Student: The target is a thioesterase domain-containing protein from Ixodidae, the hard ticks.

Target sequence: MFLVLPQVKLVSCEQEVAHFEMLVEKPHCNLSGTLHGGMAATLVDFYTCVLLSTAYDRRVLFASTELKTRFLGPAKMGDTILMETLIIHAGRTLACAEMDILDKATKKILVQGTHTAFIVPDEGK

Starting minibinder: SKYKIKIEVQVIKQPPGKQAVVVLEAEVDDEENSDEEIEKMLKSISPKVTKPQMKVAKAWVFLVKALYQ

Modelled complex:
Amino acid sequence: MFLVLPQVKLVSCEQEVAHFEMLVEKPHCNLSGTLHGGMAATLVDFYTCVLLSTAYDRRVLFASTELKTRFLGPAKMGDTILMETLIIHAGRTLACAEMDILDKATKKILVQGTHTAFIVPDEGK
Amino acid sequence: SKYKIKIEVQVIKQPPGKQAVVVLEAEVDDEENSDEEIEKMLKSISPKVTKPQMKVAKAWVFLVKALYQ
Repeated sequence: MFLVLPQVKLVSCEQEVAHFEMLVEKPHCNLSGTLHGGMAATLVDFYTCVLLSTAYDRRVLFASTELKTRFLGPAKMGDTILMETLIIHAGRTLACAEMDILDKATKKILVQGTHTAFIVPDEGK
Repeated sequence: SKYKIKIEVQVIKQPPGKQAVVVLEAEVDDEENSDEEIEKMLKSISPKVTKPQMKVAKAWVFLVKALYQ
């Protein structure tokens, strides 16, 4: 299951850094009205890959080897989260990026994420 | 099958309380939205879209297409 959310916005980017934001809405939430942990992990997974892809001259696919999320606080329905994404390493065989998810209003860190992946080889004939 | 992706890019930050946002809305289709078409659409909406923003937008569309293949 994979979700690409049209309400995610690219707020800023420079080489190796991108900031995204998203309004937390009902489909993103668990029954308690807070951002679902699985949704947060999906955001880390997908948007780190978006940023990592920009470091390569060809279109690459990634095979995740580690997706780590540390949940430090809730995001409530109606909150805007800020996703600060950073490339740690973009190599020939291995790539790594981090994402901090913050409450935009308070700047409190809600999720710390790390994503490590292999670069799927470009197969010859 | 057709997918609709809306990519919103904040281009210009205005004085407090205001922000300028450039929105790219693209339908992602197996047969259509190439990198060149995405670039044309973004530039036609705003010539102020930066090279890093362009790269992120193209990568974003590519990864969505890869998921739906």

Tutor: All structures and binding changes here are a computational model's predictions, not measurements.

Student: What happens to the binder with Gln10→Glu + Gln53→Glu + Ala66→Ile?

Tutor: This candidate is predicted to impair binding, and it cannot be placed reliably on the target. In the starting design, Gln10 on the binder's first strand makes a backbone hydrogen bond with target Leu10, while Gln53 on its second helix rests against target Leu10 and Cys13. Ala66 only grazes target Leu61. A charge beside those nonpolar residues may be costly, but the three edits cannot be separated.

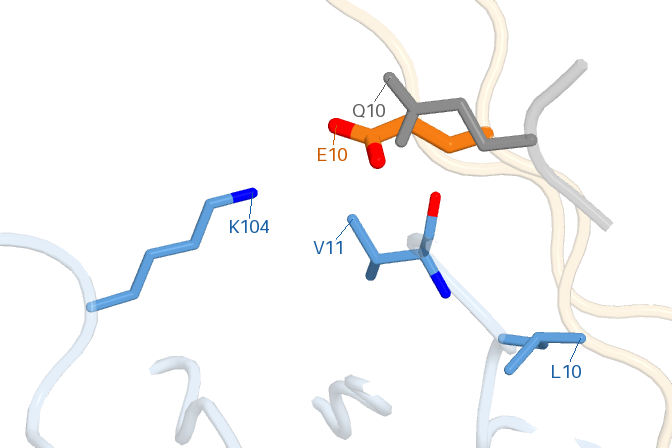
Gln10→Glu laid onto the earlier pose near target Leu10 and Val11, with the old side chain gray, the new one orange and target residues blue. In every panel, a dashed line is a polar contact in that particular model; the text follows the consensus of the predictions, so the two can differ.

Student: What about Val56→Met + Phe62→Trp?

Tutor: It scores about level with the start, which remains the running best. Both positions lie on the second helix. Met56 keeps valine's contacts with target Leu10, Cys13 and Phe20 and also reaches Val50, Leu51 and Thr54. Trp62 adds target Val60 to phenylalanine's partners, Arg59 and Leu61. Larger hydrophobic groups seem to fit, but the extra contacts bring no net gain.

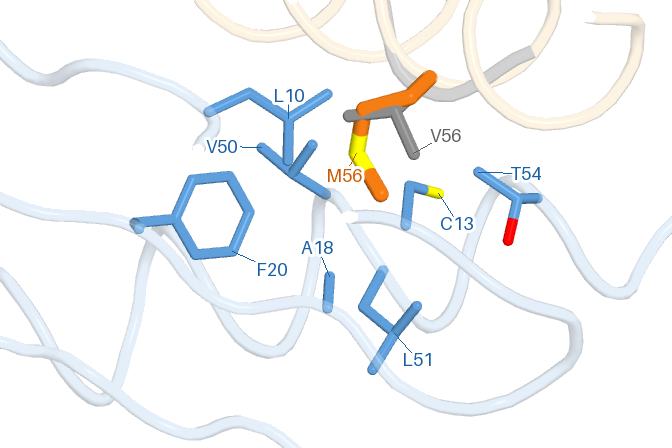
Val56→Met among target Leu10, Cys13, Phe20, Val50, Leu51 and Thr54.

Student: And Ala59→Lys + Phe62→Ile?

Tutor: The modelled interaction gets weaker, and the pose becomes uncertain. Binder Ala59, on the same helix, lightly touches target Val50, Ser53, Thr54 and Arg59. A long, positive lysine could crowd that space or repel the arginine, while isoleucine gives up the flat ring that lies against target Arg59 and Leu61.

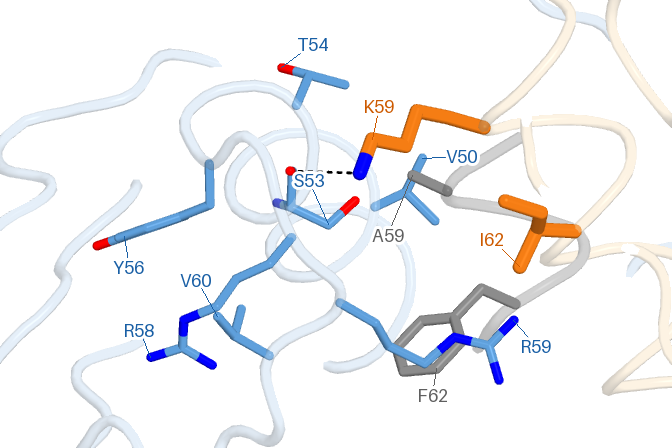
Ala59→Lys and Phe62→Ile near target Val50, Ser53, Thr54 and Arg59.

Student: How does Gln10→Glu + Gln14→Gly + Pro52→Ala fare?

Tutor: Predicted binding is essentially unchanged. Glu10 loses glutamine's steady contacts with target Leu10 and Val11, and binder loop position 14 has none with either side chain. Ala52 touches target Cys13 just as proline does, and binder Trp60 picks up target Leu10. Glu10 is tolerated here, suggesting it does not explain the first candidate's result by itself.

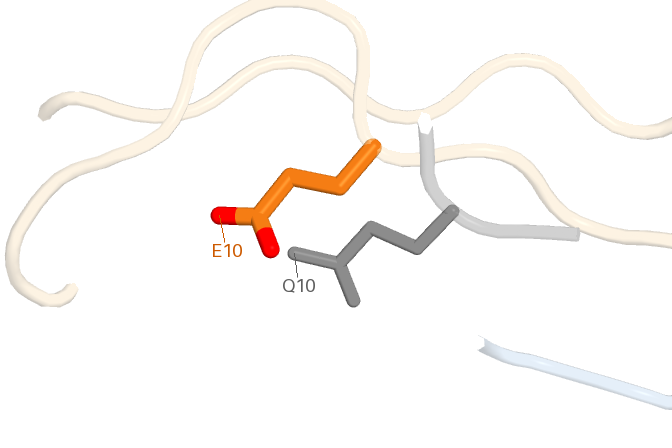
Gln10→Glu with the old binder laid onto the new pose and no target residue close enough to draw.

Student: What does Lys6→Arg + Leu67→Tyr do?

Tutor: The score hardly moves. Arg6 on the first strand brushes target Pro6 and Val8, as lysine does. Near the end of the second helix, Tyr67 takes over leucine's contact with target Phe46, and binder Tyr68 gains target Leu3. Each edit preserves charge or nonpolar surface, which may be why little changes.

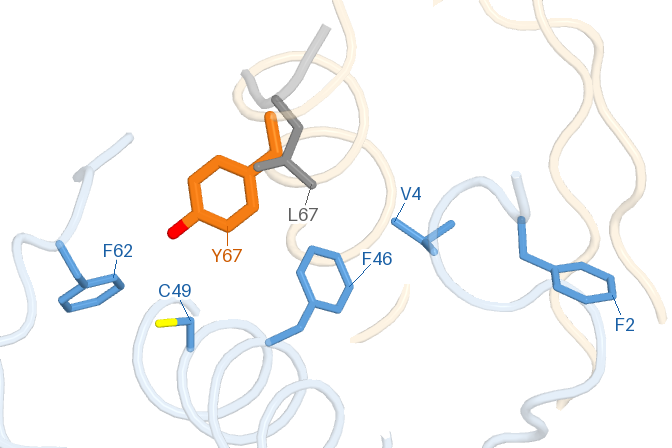
Leu67→Tyr near target Phe2, Val4 and Phe46.

Student: Suppose we take Gln53→Ala + Ala59→Trp + Phe62→Tyr.

Tutor: That is computed to be unfavorable, with no dependable pose. Alanine trims the side chain meeting target Leu10 and Cys13, and tyrosine adds a hydroxyl to the ring beside target Arg59 and Leu61. I suspect Trp59 most, since it puts a double ring where a methyl group already reaches the target, but this candidate does not isolate it.

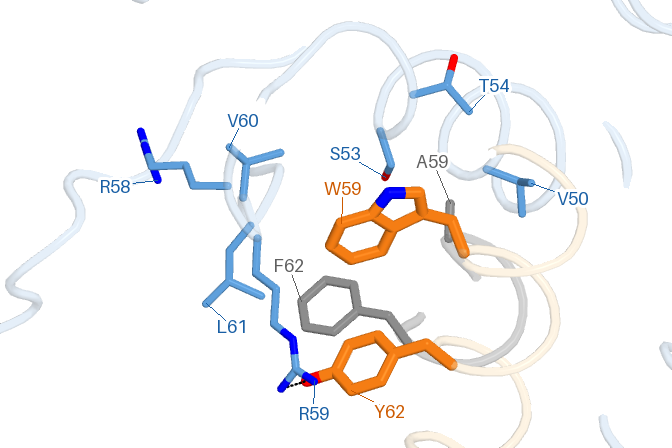
Ala59→Trp and Phe62→Tyr near target Val50, Ser53, Thr54, Arg59 and Leu61.

Student: And Gln10→Met + Trp60→Leu?

Tutor: It scores below the running best, and the model is unsure where the binder sits. From the second helix, Trp60 normally nestles among target Val8, Phe20, Phe46, Tyr47 and Val50. Leucine is hydrophobic too, but probably too small to fill this aromatic pocket. The strand edit beside target Val11 could also contribute.

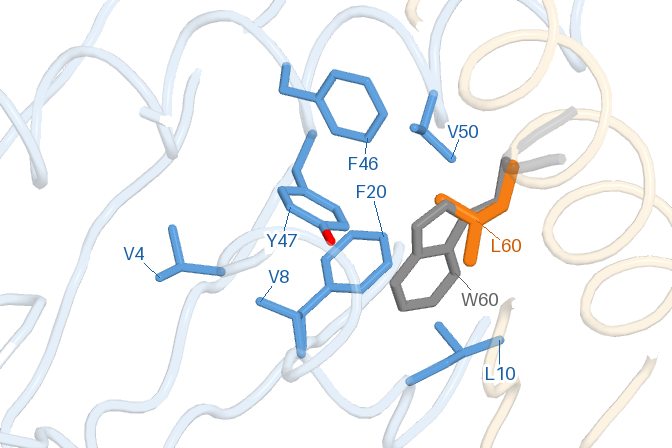
Trp60→Leu among target Val8, Phe20, Phe46, Tyr47 and Val50.

Student: What comes of Lys58→Thr + Ala59→Val?

Tutor: Binding is predicted to be greatly impaired, and no trustworthy pose emerges. Lys58 only skims target Arg59, so it has little contact to lose. Both replacements branch close to the backbone, which helices tend to disfavor, and valine may also be too wide for alanine's place beside target Val50.

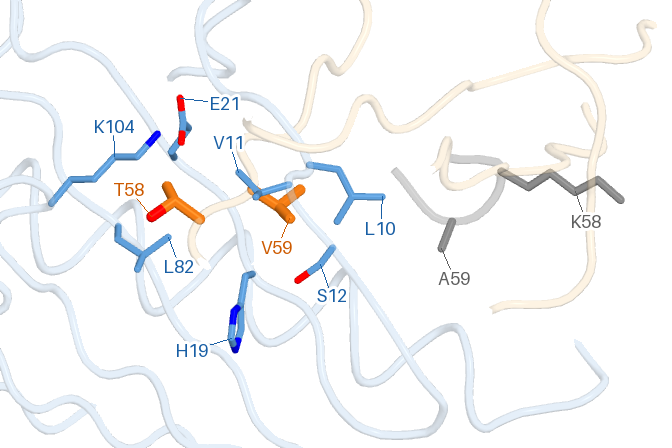
Ala59→Val and Lys58→Thr laid onto the earlier pose, with target Leu10, Val11, Ser12 and His19 among the residues drawn.

Student: How about Gln10→Tyr + Lys58→Pro + Leu63→Ala?

Tutor: It is far inferior by the score, with an unresolved placement. Leu63, on the second helix, normally covers target Phe46, Cys49 and Val50, and alanine would leave much of that hydrophobic patch bare. Proline could also kink the helix, because it lacks a backbone NH for hydrogen bonding. Tyrosine's effect on the strand is unknown.

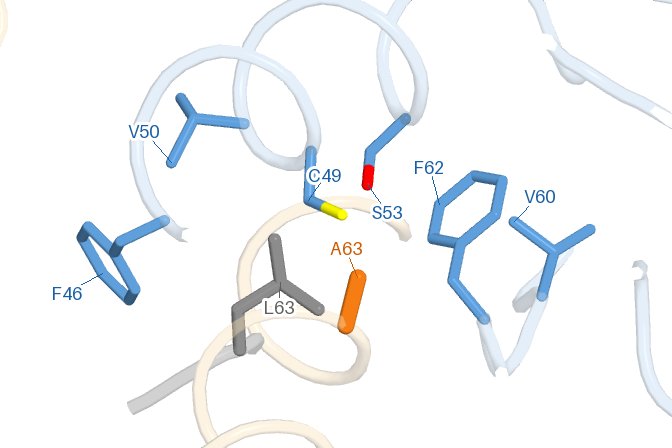
Leu63→Ala near target Phe46, Cys49 and Val50.

Student: What is the result of Phe62→Pro + Leu63→Asn + Ala66→Ile?

Tutor: The modelled interaction weakens and the binder has no settled position. Proline removes the ring lying on target Arg59 and Leu61 and may distort the helix. Asparagine is roughly leucine's size, but its polar amide is a poor match for target Phe46 and Val50. Any effect of Ile66 is masked by these companions.

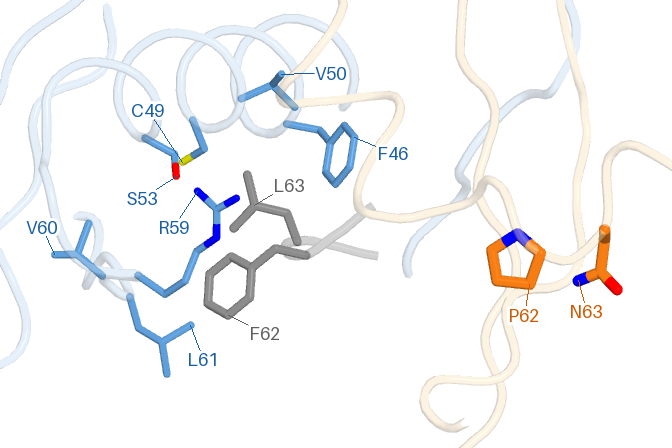
Leu63→Asn and Phe62→Pro laid onto the earlier pose near target Phe46, Val50, Arg59 and Leu61.

Student: And Gln53→Leu + Trp60→Asp?

Tutor: This pair is computed to be highly unfavorable, leaving the pose in doubt. Leucine seems chemically reasonable beside target Leu10 and Cys13. Aspartate, though, offers a small, charged group to the pocket around target Phe20, Phe46 and Tyr47. The likely cost is lost packing plus a charge shielded from water.

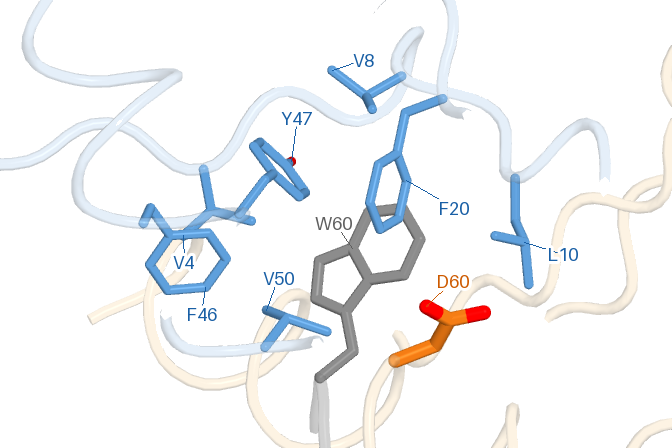
Trp60→Asp laid onto the earlier pose among target Val8, Phe20, Phe46, Tyr47 and Val50.

Student: What happens with Ala26→Val + Ala66→Ile?

Tutor: It is predicted to improve binding greatly and becomes the running best, so both edits carry forward. Position 26, on the second strand, has no steady target contact before or after, and Ile66 only grazes target Leu61, like alanine. The new contacts lie elsewhere: binder Val9 meets target Leu10, while binder Val21 and Trp60 meet target Lys9.

Student: Why would contacts appear elsewhere?

Tutor: Valine favors strands and might firm up the binder's fold, but that is conjecture. The edited residues' own contacts don't explain the gain. Ile66 also appears in two lower-scoring candidates, which shows how hard it is to judge one edit within a group.

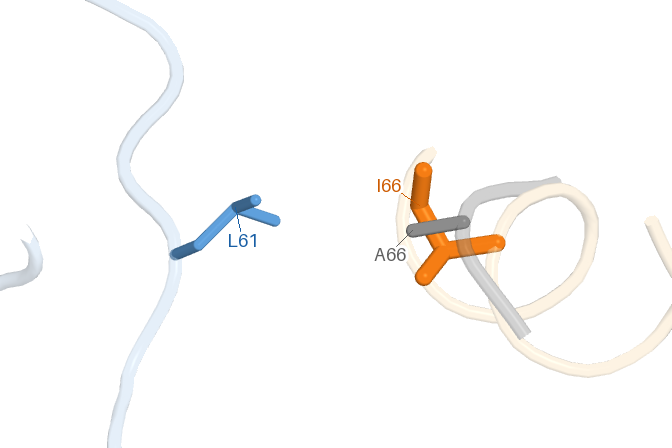
Ala66→Ile beside target Leu61.

Student: From that design, what does Val28→Glu + Leu63→Asn do?

Tutor: It scores far below the running best and has no reliable pose. Val28, on the second strand, makes no lasting target contact, so any effect there is probably indirect. Asn63 again puts a polar group where leucine covers target Phe46, Cys49 and Val50, making it the likelier cause.

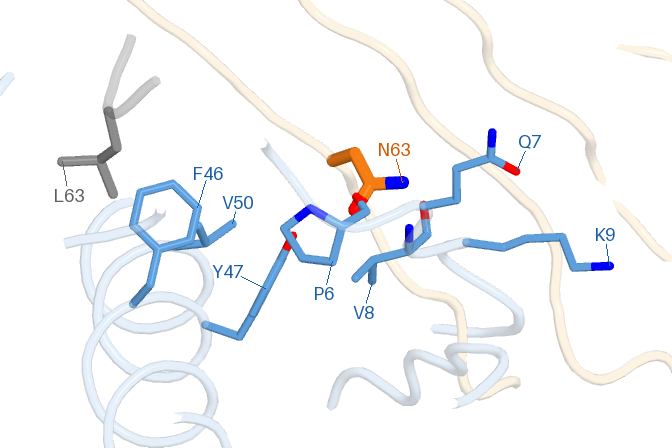
Leu63→Asn laid onto the earlier pose near target Phe46, Tyr47 and Val50.

Student: And Gln10→Met + Val56→Ala?

Tutor: The combination is inferior by the score. Met10 retains the backbone hydrogen bond to target Leu10 and the contact with Val11, though not with Lys9. Ala56 makes only glancing contacts where valine sits firmly against target Leu10, Cys13, Phe20 and Thr54, and binder Gln53 loses target Cys13. Since a candidate with Met56 holds level, this site appears to accept extra bulk more readily than a loss of it.

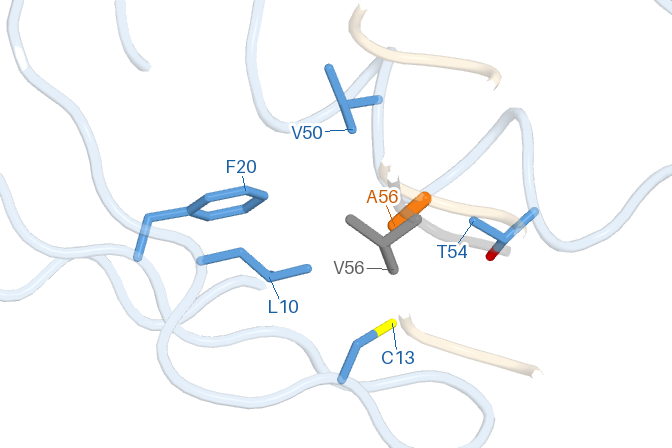
Val56→Ala among target Leu10, Cys13, Phe20, Val50 and Thr54.

Student: What about Asp35→Gln + Val64→Phe?

Tutor: The modelled interaction gets much weaker. On the first helix, Asp35 forms a salt bridge with target Arg59, which neutral glutamine reduces to a hydrogen bond. On the second, Phe64 keeps valine's contacts with target Leu5 and Phe46 and adds Pro6. Binder Tyr68 gains target Phe2, but binder Val21 loses target Lys9. Either the missing charge pair or a shift forced by the larger ring could be responsible.

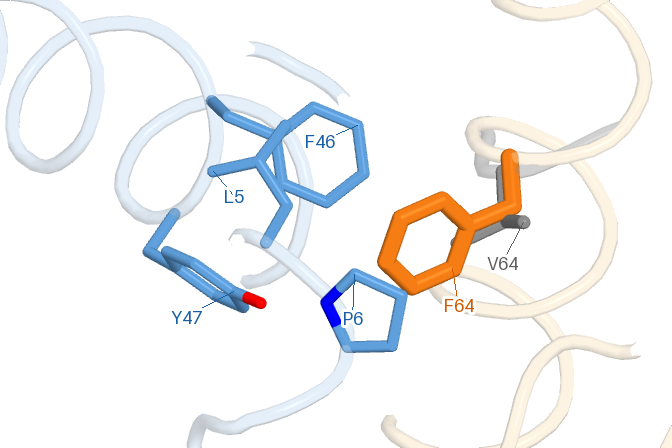
Val64→Phe near target Leu5, Pro6, Phe46 and Tyr47.

Student: How does Glu8→Leu + Gln10→Ser + Ala59→Thr turn out?

Tutor: It is predicted to impair binding severely, and the placement is uncertain. Binder Glu8 and Gln10 both touch target Lys9 and hydrogen-bond to the backbone of target Leu10. Backbone bonds can survive substitution, but leucine removes a negative charge near that lysine and serine offers less surface. Thr59 may add the same branching problem as valine.

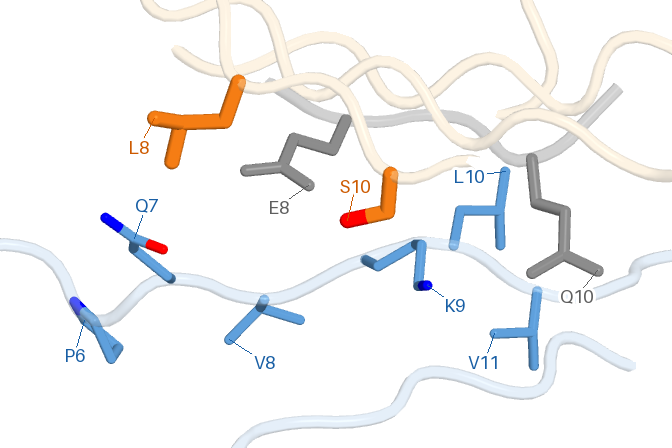
Glu8→Leu and Gln10→Ser laid onto the earlier pose near target Lys9, Leu10 and Val11.

Student: And Asp35→Pro + Ala59→Ser + Leu67→Gln?

Tutor: These edits are computed to be very unfavorable, with no clear pose. Proline cannot make the salt bridge to target Arg59, and glutamine makes polar a side chain that now rests on target Phe2. Serine is small, so if it does harm near target Val50, polarity or weaker helix formation is more plausible than crowding.

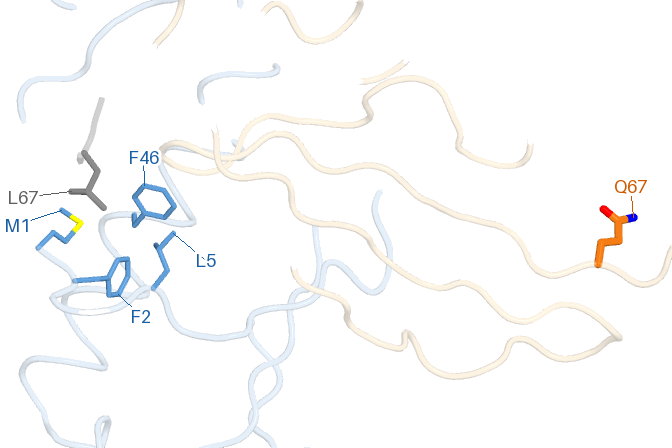
Leu67→Gln laid onto the earlier pose near target Phe2, Leu5 and Phe46.

Student: What does Val21→Ile + Glu25→Gln + Val28→Glu give?

Tutor: It scores far above the running best and replaces it, keeping all three second-strand edits. Ile21 adds target Val11 to valine's contact with Lys9, Gln25 newly brushes target Gln7, and position 28 still has no steady contact. Binder Glu8 gives up its backbone hydrogen bond to target Leu10, and binder Val22 makes one instead. In the preceding binder loop, Gln19 now meets target Ser12 and hydrogen-bonds to the backbone of Cys13.

Student: So the pairing moves to the binder's second strand?

Tutor: Apparently. Isoleucine's extra nonpolar reach may help, though no single edit can be credited. Glu28 is tolerated here, which strengthens the suspicion against Asn63 in their earlier pairing.

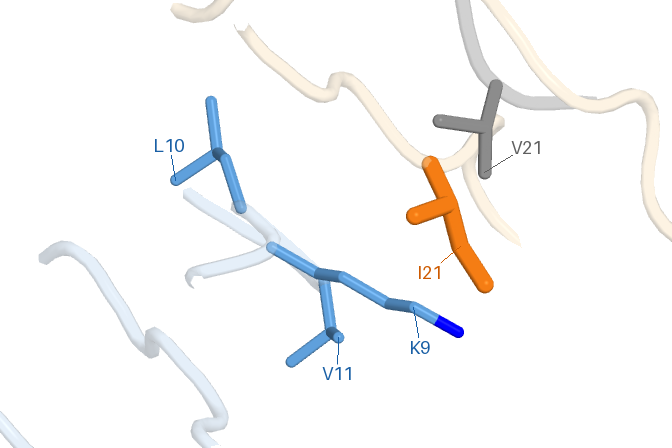
Val21→Ile beside target Lys9, Leu10 and Val11, with the old binder laid onto the new pose.

Student: What about Val23→Thr + Lys40→Ala + Leu63→Asn?

Tutor: Predicted binding is greatly impaired, and the pose is no longer dependable. Threonine adds polarity where strand residue Val23 lies against target Lys9, while Lys40 on the first helix has no steady target contact to lose. Asn63 once more removes the hydrophobic cover from target Phe46, Cys49 and Val50. Every candidate carrying it scores lower, although it never appears alone.

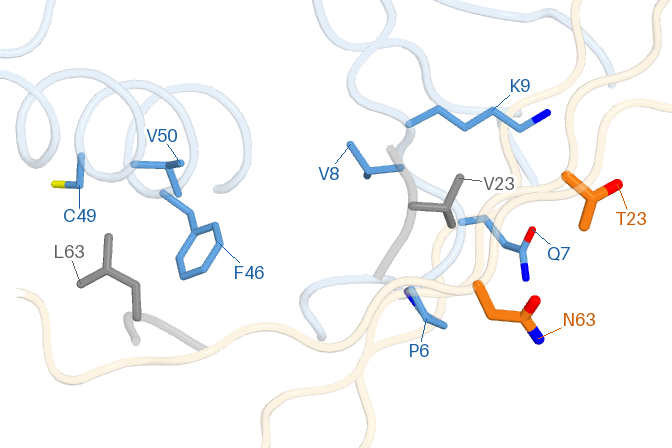
Leu63→Asn and Val23→Thr laid onto the earlier pose near target Lys9, Phe46, Cys49 and Val50.

Student: Which design is best overall?

Tutor: The one with Val21→Ile + Glu25→Gln + Ala26→Val + Val28→Glu + Ala66→Ile. It scores far above the start, and its predicted interface is confident.

Final sequence: SKYKIKIEVQVIKQPPGKQAIVVLQVEEDDEENSDEEIEKMLKSISPKVTKPQMKVAKAWVFLVKILYQ

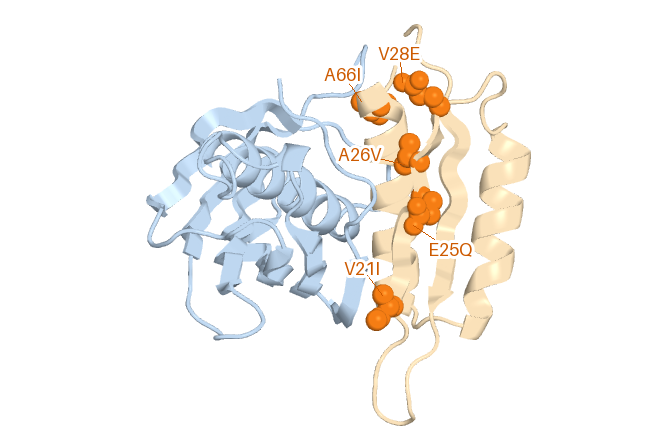
The final complex, with the target pale blue, the binder pale orange and side chains that differ from the start as orange spheres.

Student: So what does this target want from a binder?

Tutor: The predictions favor a hydrophobic helix face with a strand alongside it. On the helix, they favor a large aromatic, Trp60, in the pocket formed by target Val8, Phe20, Phe46, Tyr47 and Val50, with nonpolar Leu63 over target Phe46, Cys49 and Val50. Binder position 56 suits valine or methionine against target Leu10 and Phe20, position 59 a small alanine against target Val50, and position 62 an aromatic ring against target Arg59 and Leu61.

On the strand, they favor backbone pairing with target Leu10, supplied by binder Val22. Nonpolar Ile21 and Val23 flank it against target Lys9, and binder Gln19 hydrogen-bonds to target Cys13.

Though the evidence comes from combined edits, the predictions argue against shrinking binder positions 56, 60 or 63, putting polar groups at 60 or 63, replacing Ala59, losing the negative charge at 35, or placing proline in the middle of the binding helix.